A methionine sits at the edge of a patch of leucines and phenylalanines on our target, an Hpt domain-containing protein from an unclassified Hwangdonia. Charged and polar residues surround the patch, and a 75-residue minibinder lays two helices across it. Every structure and outcome here is a model's prediction, untested at the bench.

The target: MNNVKSPYLDLQPLKEDTKNNKDIYVKLIELFLMSIDEYIEVMDKELNTLNWPKLFSVTHKMISSIRMFGASGLEPIMLELECDFRDQNNLERIHKHVNSTLNIFNQVKKELQTELKLIENDET

The starting binder: SEIEEIEKIYAFGMKYDPDVALYFLIKLVRVEAKKKGISDEEFEELVDELKEAFIGNPDNVKEIIKLVEEFLKKN

Computed backbone of the complex, before any changes:
């Protein structure tokens, strides 16, 4: 069932909003994939050195993106991370939440890549 | 064209969240700037201009896209 909603990704609203422009839909998915890669890279490089401005900035930008792509299950965790990075506290919770978001975003990447492959097959 | 695609993406992002519209705009322009061999320093100057225009009036799609168009044409 192509319309089955996953626990972390609901593309149906975006699909409806872009239905007359598949090129825009594909480009938005590609941009979201780039944003996920940036988030993962920043967490990998900057968490151990506690670069609070970079950690906060990438988290803040990602919250807007997850809303657009229907990844609302991530929003509570990301909002807590944003607050903890801003307030520079709760290090144990920060590490737990970062690890959880990395696992979830890797799963979301696989789902987005599958969606792109389905679009490619339909265009042949 | 790449300018038309960039404009469509920004206008579409503005329907959801102005911050995501700007964020995606900057990513798209960075890809194009790298293709043209434009320096990181020149790109960051554009980003500063885009942020100023965005703060002034994010809904002025034509002005924001004009900045991008002029930047990409100057190689």
């Amino acid at each position: 069932m192509n319309n089955v909603k996953s626990p972390y990704l609901d593309l149906q609203p975006l699909k409806e909003d872009t239905k007359n422009n598949k090129d825009i839909y594909v480009k938005l998915i590609e941009l979201f994939l780039m944003s996920i890669d940036e988030y993962i890279e920043v967490m990998d490089k900057e968490l151990n050195t506690l670069n609070w401005p970079k950690l906060f900035s990438v988290t803040h930008k990602m919250i807007s993106s997850i809303r657009m792509f229907g990844a609302s299950g991530l929003e509570p965790i990301m909002l807590e991370l944003e607050c903890d990075f801003r307030d520079q506290n709760n290090l144990e919770r920060i590490h737990k939440h970062v690890n959880s978001t990395l696992n979830i975003f890797n799963q979301v990447k696989k789902e987005l890549q599958t969606e792109l492959k389905l679009i490619e097959n339909d265009e042949t | 064209s790449e300018i038309e695609e960039i404009e469509k993406i920004y206008a579409f992002g503005m329907k959801y969240d102005p911050d995501v519209a700007l964020y995606f705009l900057i990513k798209l322009v960075r890809v194009e700037a790298k293709k043209k061999g434009i320096s990181d320093e020149e790109f960051e100057e554009l980003v500063d201009e885009l942020k100023e225009a965005f703060i002034g009036n994010p809904d002025n799609v034509k002005e924001i896209i004009k900045l991008v168009e002029e930047f990409l044409k100057k190689n």

Each design makes its swaps in the working design, the best binder so far, which begins as the starting sequence.

## Glutamine at 8

Binder K8, on the first helix, rests against target I24. Does K8Q impair predicted binding? No, it's preserved. Glutamine keeps the I24 contact, so the lysine's charge seems dispensable. With nothing gained, the working design stays as it is.

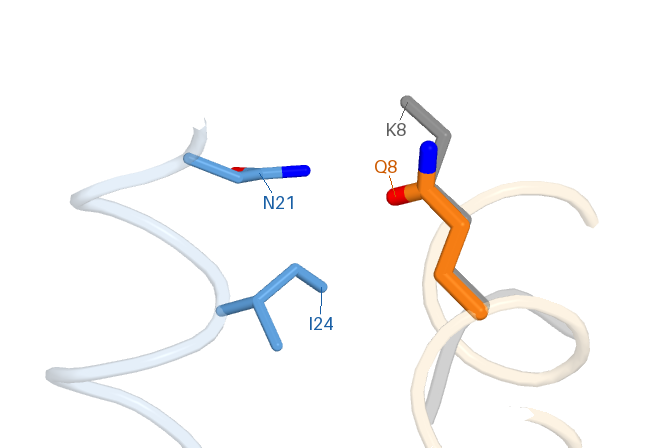
K8Q beside target N21 and I24, with the old side chain gray, the new one orange and target residues blue. Here and below, any dashes link polar atoms that lie close in one sampled model; the text counts only contacts that most of the models share.

## Glutamate at 16

Binder Y16 lies against target L14 and M68, that edge methionine, and hydrogen-bonds to target D17. Would we expect Y16E to bind less well? Yes, weaker binding is predicted. Glutamate still touches M68, but it loses L14 and brings a negative charge up to target D17, which probably repels it. Y16 stays.

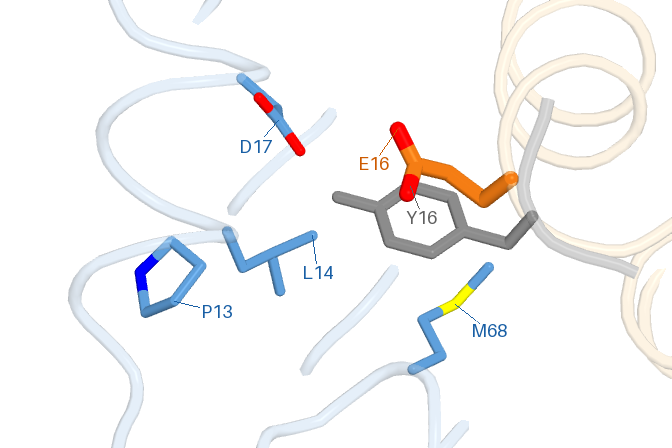
Y16E with target P13, L14, D17 and M68.

## Threonine at 20

On the second helix, binder V20 sits against target S64 and M68. Does V20T raise predicted binding? It doesn't; it lowers it. Threonine only grazes target S64, S65 and M68, and several first-helix contacts slip. Trading a methyl for a hydroxyl likely spoils a spot suited to nonpolar side chains, so the swap is dropped.

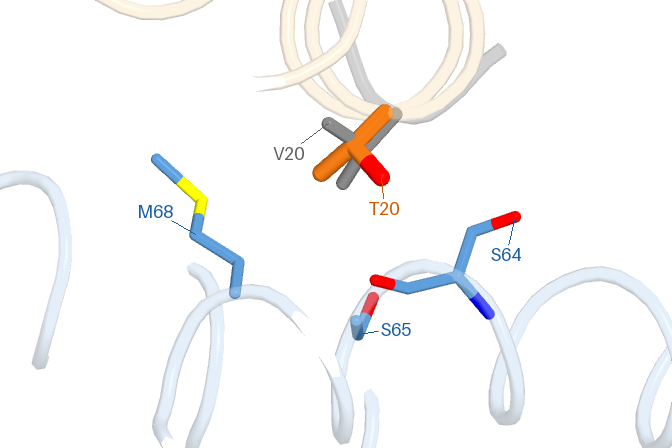
V20T near target S64, S65 and M68.

## Valine at 16

Y16V puts a small hydrophobic residue where tyrosine spans target L14, D17 and M68. Is modelled binding impaired? Yes, it is. Valine reaches only M68. There is no charge clash this time, which suggests that the tyrosine's reach and hydrogen bond matter in themselves.

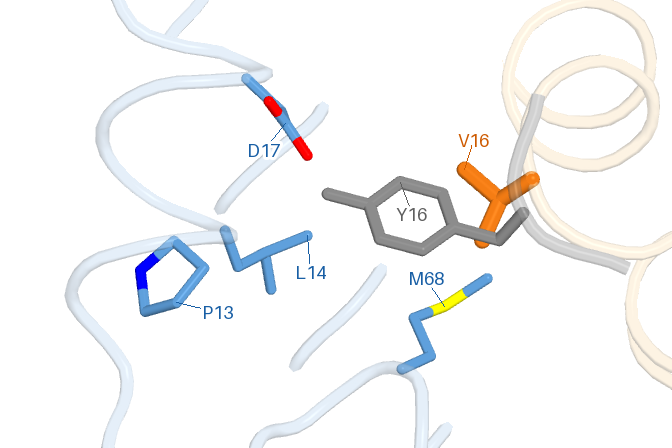
Y16V alongside target P13, L14, D17 and M68.

## Asparagine at 8

K8N shortens the binder side chain that leans on target I24. Should we anticipate weaker binding? No, comparable binding is predicted. Asparagine also touches I24, so this position appears tolerant of length as well as charge. The working design keeps K8.

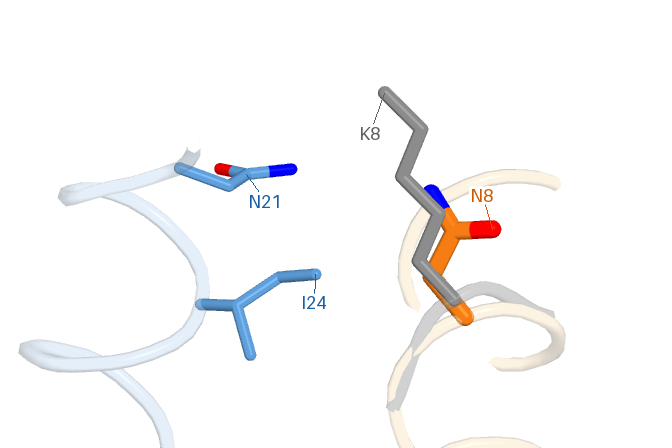
K8N next to target N21 and I24.

## Tryptophans at 5 and 23

Binder E5 touches target K27, while binder Y23 meets target S35 and K61 and hydrogen-bonds to target E38. Do E5W and Y23W together raise predicted binding? They don't; it's flat.

W5 shifts to target D23 and I24. W23 keeps the tyrosine's partners and adds target M62. Extra contact evidently needn't pay, though the two swaps could be offsetting each other. Neither is kept.

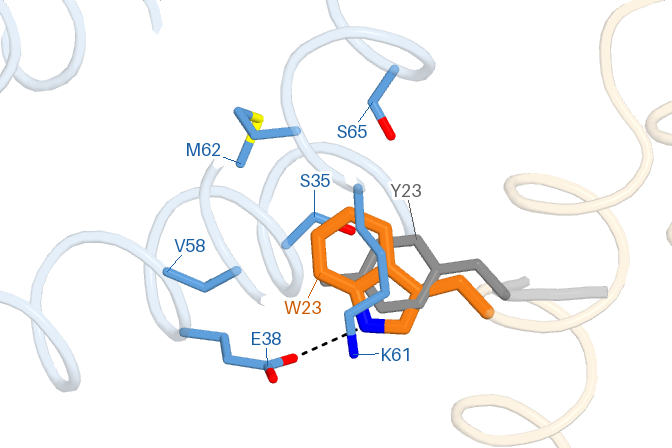
Y23W among target S35, E38, V58, K61, M62 and S65.

## Glutamine at 8, arginine at 16

K8Q returns beside target I24, joined by Y16R, which replaces the ring touching target L14, D17 and M68. Does the pair impair computed binding? Yes, and it is set aside.

The new contacts look attractive: Q8 hydrogen-bonds to target N21, and R16 forms a salt bridge with target D17 and a hydrogen bond to the M68 backbone. But L14 is lost, as with glutamate and valine. Since K8Q alone is neutral, arginine is the likely culprit, its polar links apparently a poor substitute for the ring's packing.

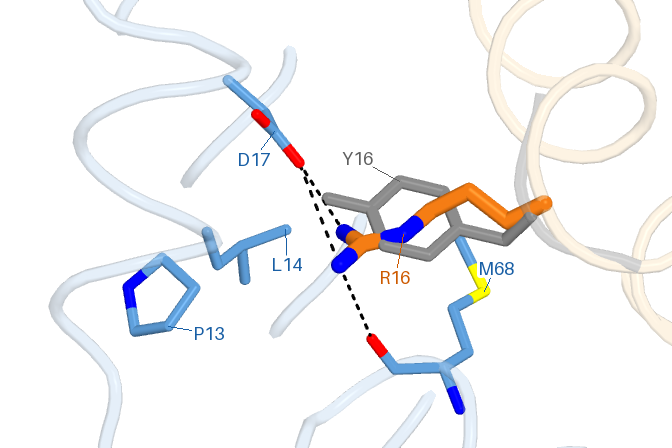
Y16R facing target P13, L14, D17 and M68.

## Valine at 17, threonine at 24

The binder's own D17, in the loop between the helices, hydrogen-bonds to target S64. Binder F24 nestles among target L28, L31 and F69. Would we expect D17V with F24T to bind less well? Yes, far weaker binding is predicted.

The model can no longer place the binder reliably, so there are no new contacts to read. Taking a large ring out of the hydrophobic patch is a plausible cause, but the loop swap may share the blame.

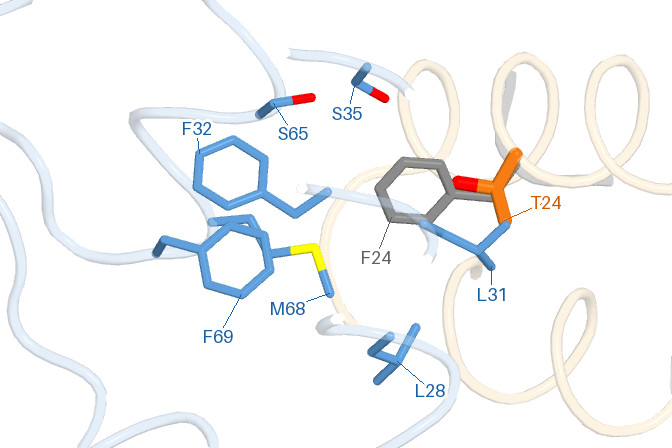
F24T with target L28, L31, F32, S35, S65, M68 and F69.

## Glutamine at 5, tyrosine at 13

Binder E5 rests on target K27, and binder G13 just brushes target M68. Do E5Q and G13Y raise predicted binding? No, they lower it.

Q5 moves to target I24, while Y13 presses against target L28, S64 and M68 and hydrogen-bonds to target S65. Meanwhile binder F24 loses target L28 and F69. The tyrosine may be crowding F24 out of its seat, although neither swap is tested alone. Both are dropped.

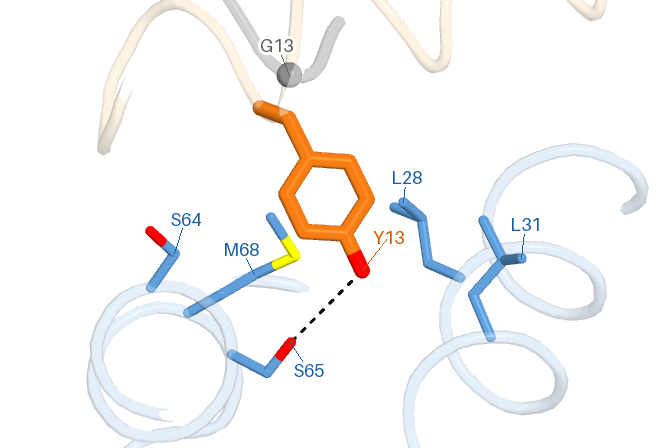
G13Y amid target L28, L31, S64, S65 and M68.

## Lysine at 23, threonine at 31

Y23K replaces the ring touching target S35, E38 and K61, and V31T alters a residue that skims target M34. Is predicted binding impaired? Yes, so neither goes forward.

K23 hydrogen-bonds to target S65 and the K61 backbone but gives up S35 and E38, while T31 still hardly reaches M34. A positive charge beside target K61 may be unwelcome, though V31T could contribute too.

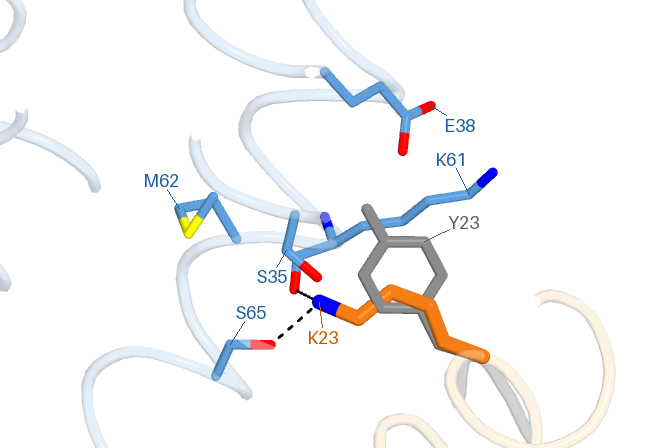
Y23K near target S35, E38, K61, M62 and S65.

## Methionine at 28

Binder L28 lies against target K27 and L31. Should we anticipate weaker binding from L28M? No, better binding is predicted, and this becomes the working design.

Methionine has the same partners, while binder F12 trades target M68 for I24. The contacts don't clearly explain the gain; perhaps the flexible, unbranched side chain settles more comfortably.

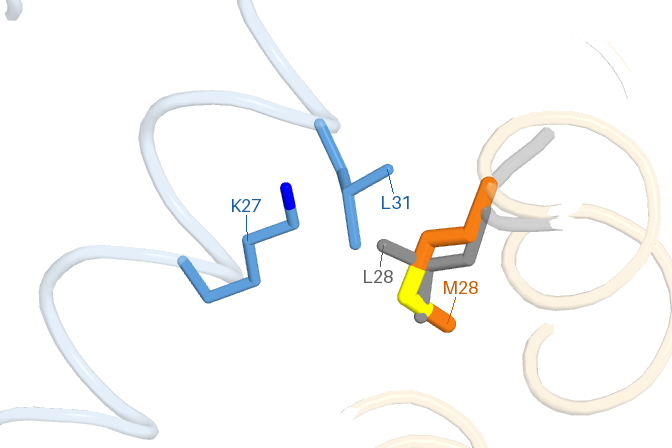
L28M against target K27 and L31.

## Aspartate at 5, valine at 13

With M28 in place, binder E5 still touches target K27, and binder G13 has no lasting partner. Do E5D and G13V raise predicted binding? They do, and both join the working design.

D5 makes no stable contact, while V13 settles on target M68. Binder V20 lets go of that methionine, and binder I9 loses target L28. Valine plausibly fills a gap too small for tyrosine, but the credit belongs to the pair.

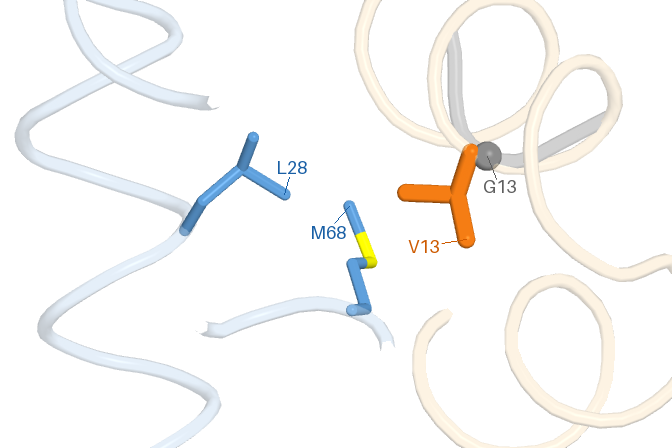
G13V beside target L28 and M68.

## Leucine at 20

Binder V20 now rests only on target S64. Does V20L impair modelled binding? No, it's preserved. Leucine adds target S65 and M68, while binder Y23 loses target S35. Taken with the threonine result, this suggests that nonpolar character matters more here than exact size. V20 stays.

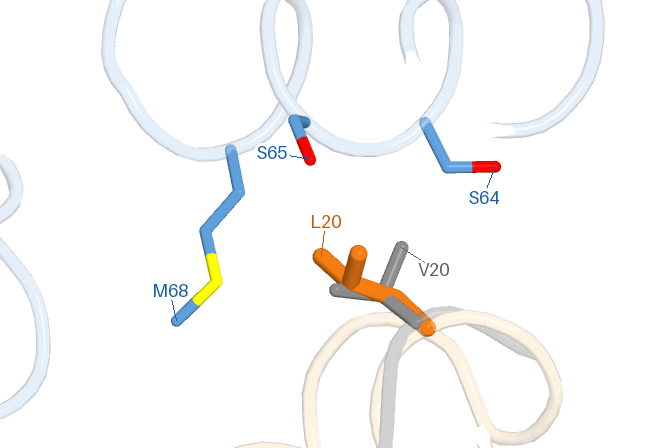
V20L with target S64, S65 and M68.

## Methionine at 24

F24M changes only the binder ring seated among target L28, L31 and F69. Would we expect it to bind less well? Yes, the prediction is weaker. Methionine holds on to L31 and F69 but misses target L28, probably because a slim chain fills the space less fully than a broad ring. F24 remains.

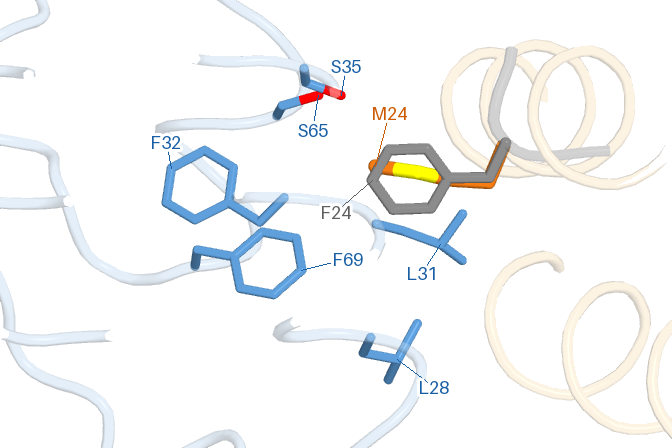
F24M among target L28, L31, F32, S35, S65 and F69.

## Glutamine at 9, methionine at 12

Binder I9 touches target I24 and K27, and binder F12 touches target T18, I24 and L28. Do I9Q and F12M raise predicted binding? They don't; they lower it sharply. No dependable bound arrangement emerges. The original residues probably anchor the first helix, though we can't tell which loss costs more.

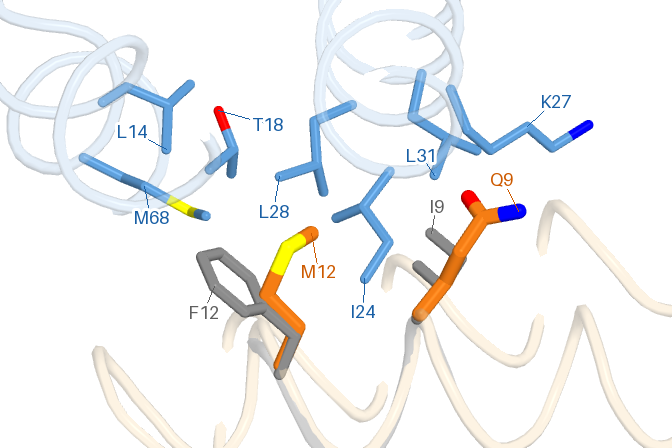
F12M and I9Q, laid onto the earlier design's pose, with target L14, T18, I24, K27, L28, L31 and M68.

## Serine at 12, leucine at 24

F12S and F24L remove the binder rings that share target L28, the first also touching target T18 and I24, the second target L31 and F69. Is computed binding impaired? Yes, severely. Again the binder's placement is uncertain. Shrinking both side chains likely leaves too little to cover the hydrophobic patch, and the working design keeps its rings.

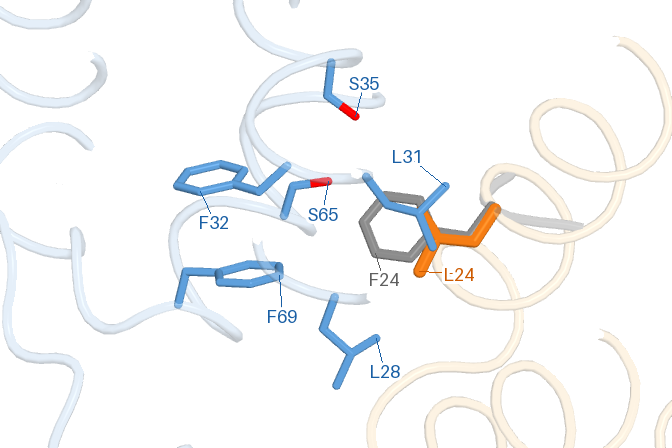
F24L, laid onto the earlier design's pose, with target L28, L31, F32, S35, S65 and F69.

## Phenylalanine at 5, aspartate at 23

Binder D5 has no regular partner, while binder Y23 touches target S35 and K61 and hydrogen-bonds to target E38. Should we anticipate weaker binding from D5F with Y23D? No, stronger binding is predicted, and both enter the working design.

F5 lies across target D23, I24 and K27. Binder D23 forms a salt bridge with target K61, although it sits near the negative E38, and binder K27 now lies near the positive K61. The added packing and salt bridge may outweigh those repulsions, but neither swap is isolated.

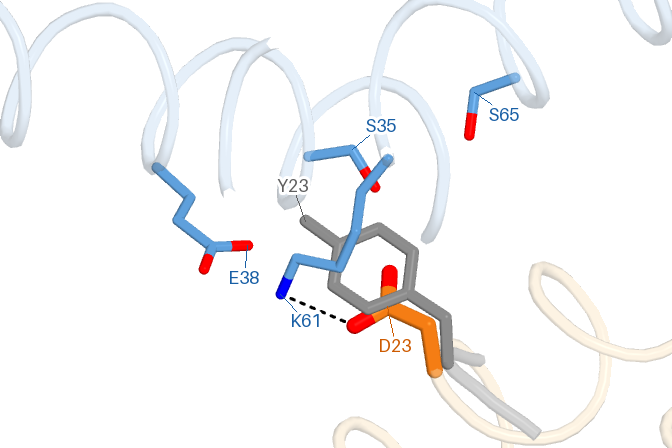
Y23D near target S35, E38, K61 and S65.

## Isoleucine at 8

Binder K8 now only brushes target I24. Does K8I raise predicted binding? It doesn't; binding is flat. Isoleucine settles against I24, but binder F12 loses its contact with that same residue, so the changes may cancel. K8 stays.

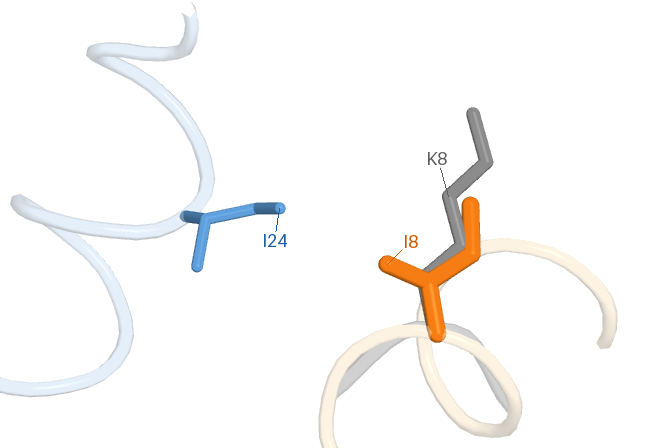
K8I beside target I24.

## What this target wants

The best design carries E5F, G13V, Y23D and L28M relative to the start. It is predicted to bind far better than the starting binder, with a confidently modelled interface.

Its sequence: SEIEFIEKIYAFVMKYDPDVALDFLIKMVRVEAKKKGISDEEFEELVDELKEAFIGNPDNVKEIIKLVEEFLKKN

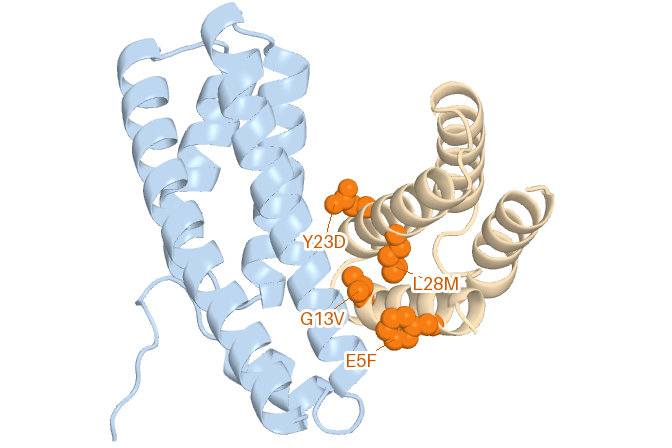
The whole final complex, with the target pale blue, the binder pale orange and side chains that differ from the start as orange spheres.

The predictions favor an aromatic core. Binder F24 sits among target L28, L31 and F69, where even methionine falls short. Binder Y16 combines packing on target L14 and M68 with a hydrogen bond to target D17, and outperforms glutamate, valine and arginine. Binder I9 and F12 appear to supply needed hydrophobic bulk around target I24, though that evidence comes from paired swaps.

Around this core, the model prefers methionine at binder position 28 and valine or leucine at 20. Valine at 13 against target M68, phenylalanine at 5 over target I24 and aspartate at 23 facing target K61 are each favored as part of a pair. Position 8 accepts every replacement tried.

The predictions argue against removing the core rings or putting a polar side chain at 20 and, less certainly, against a bulky residue at 13 or lysine at 23. They also reward new contacts inconsistently, so check what each swap displaces as well as what it adds.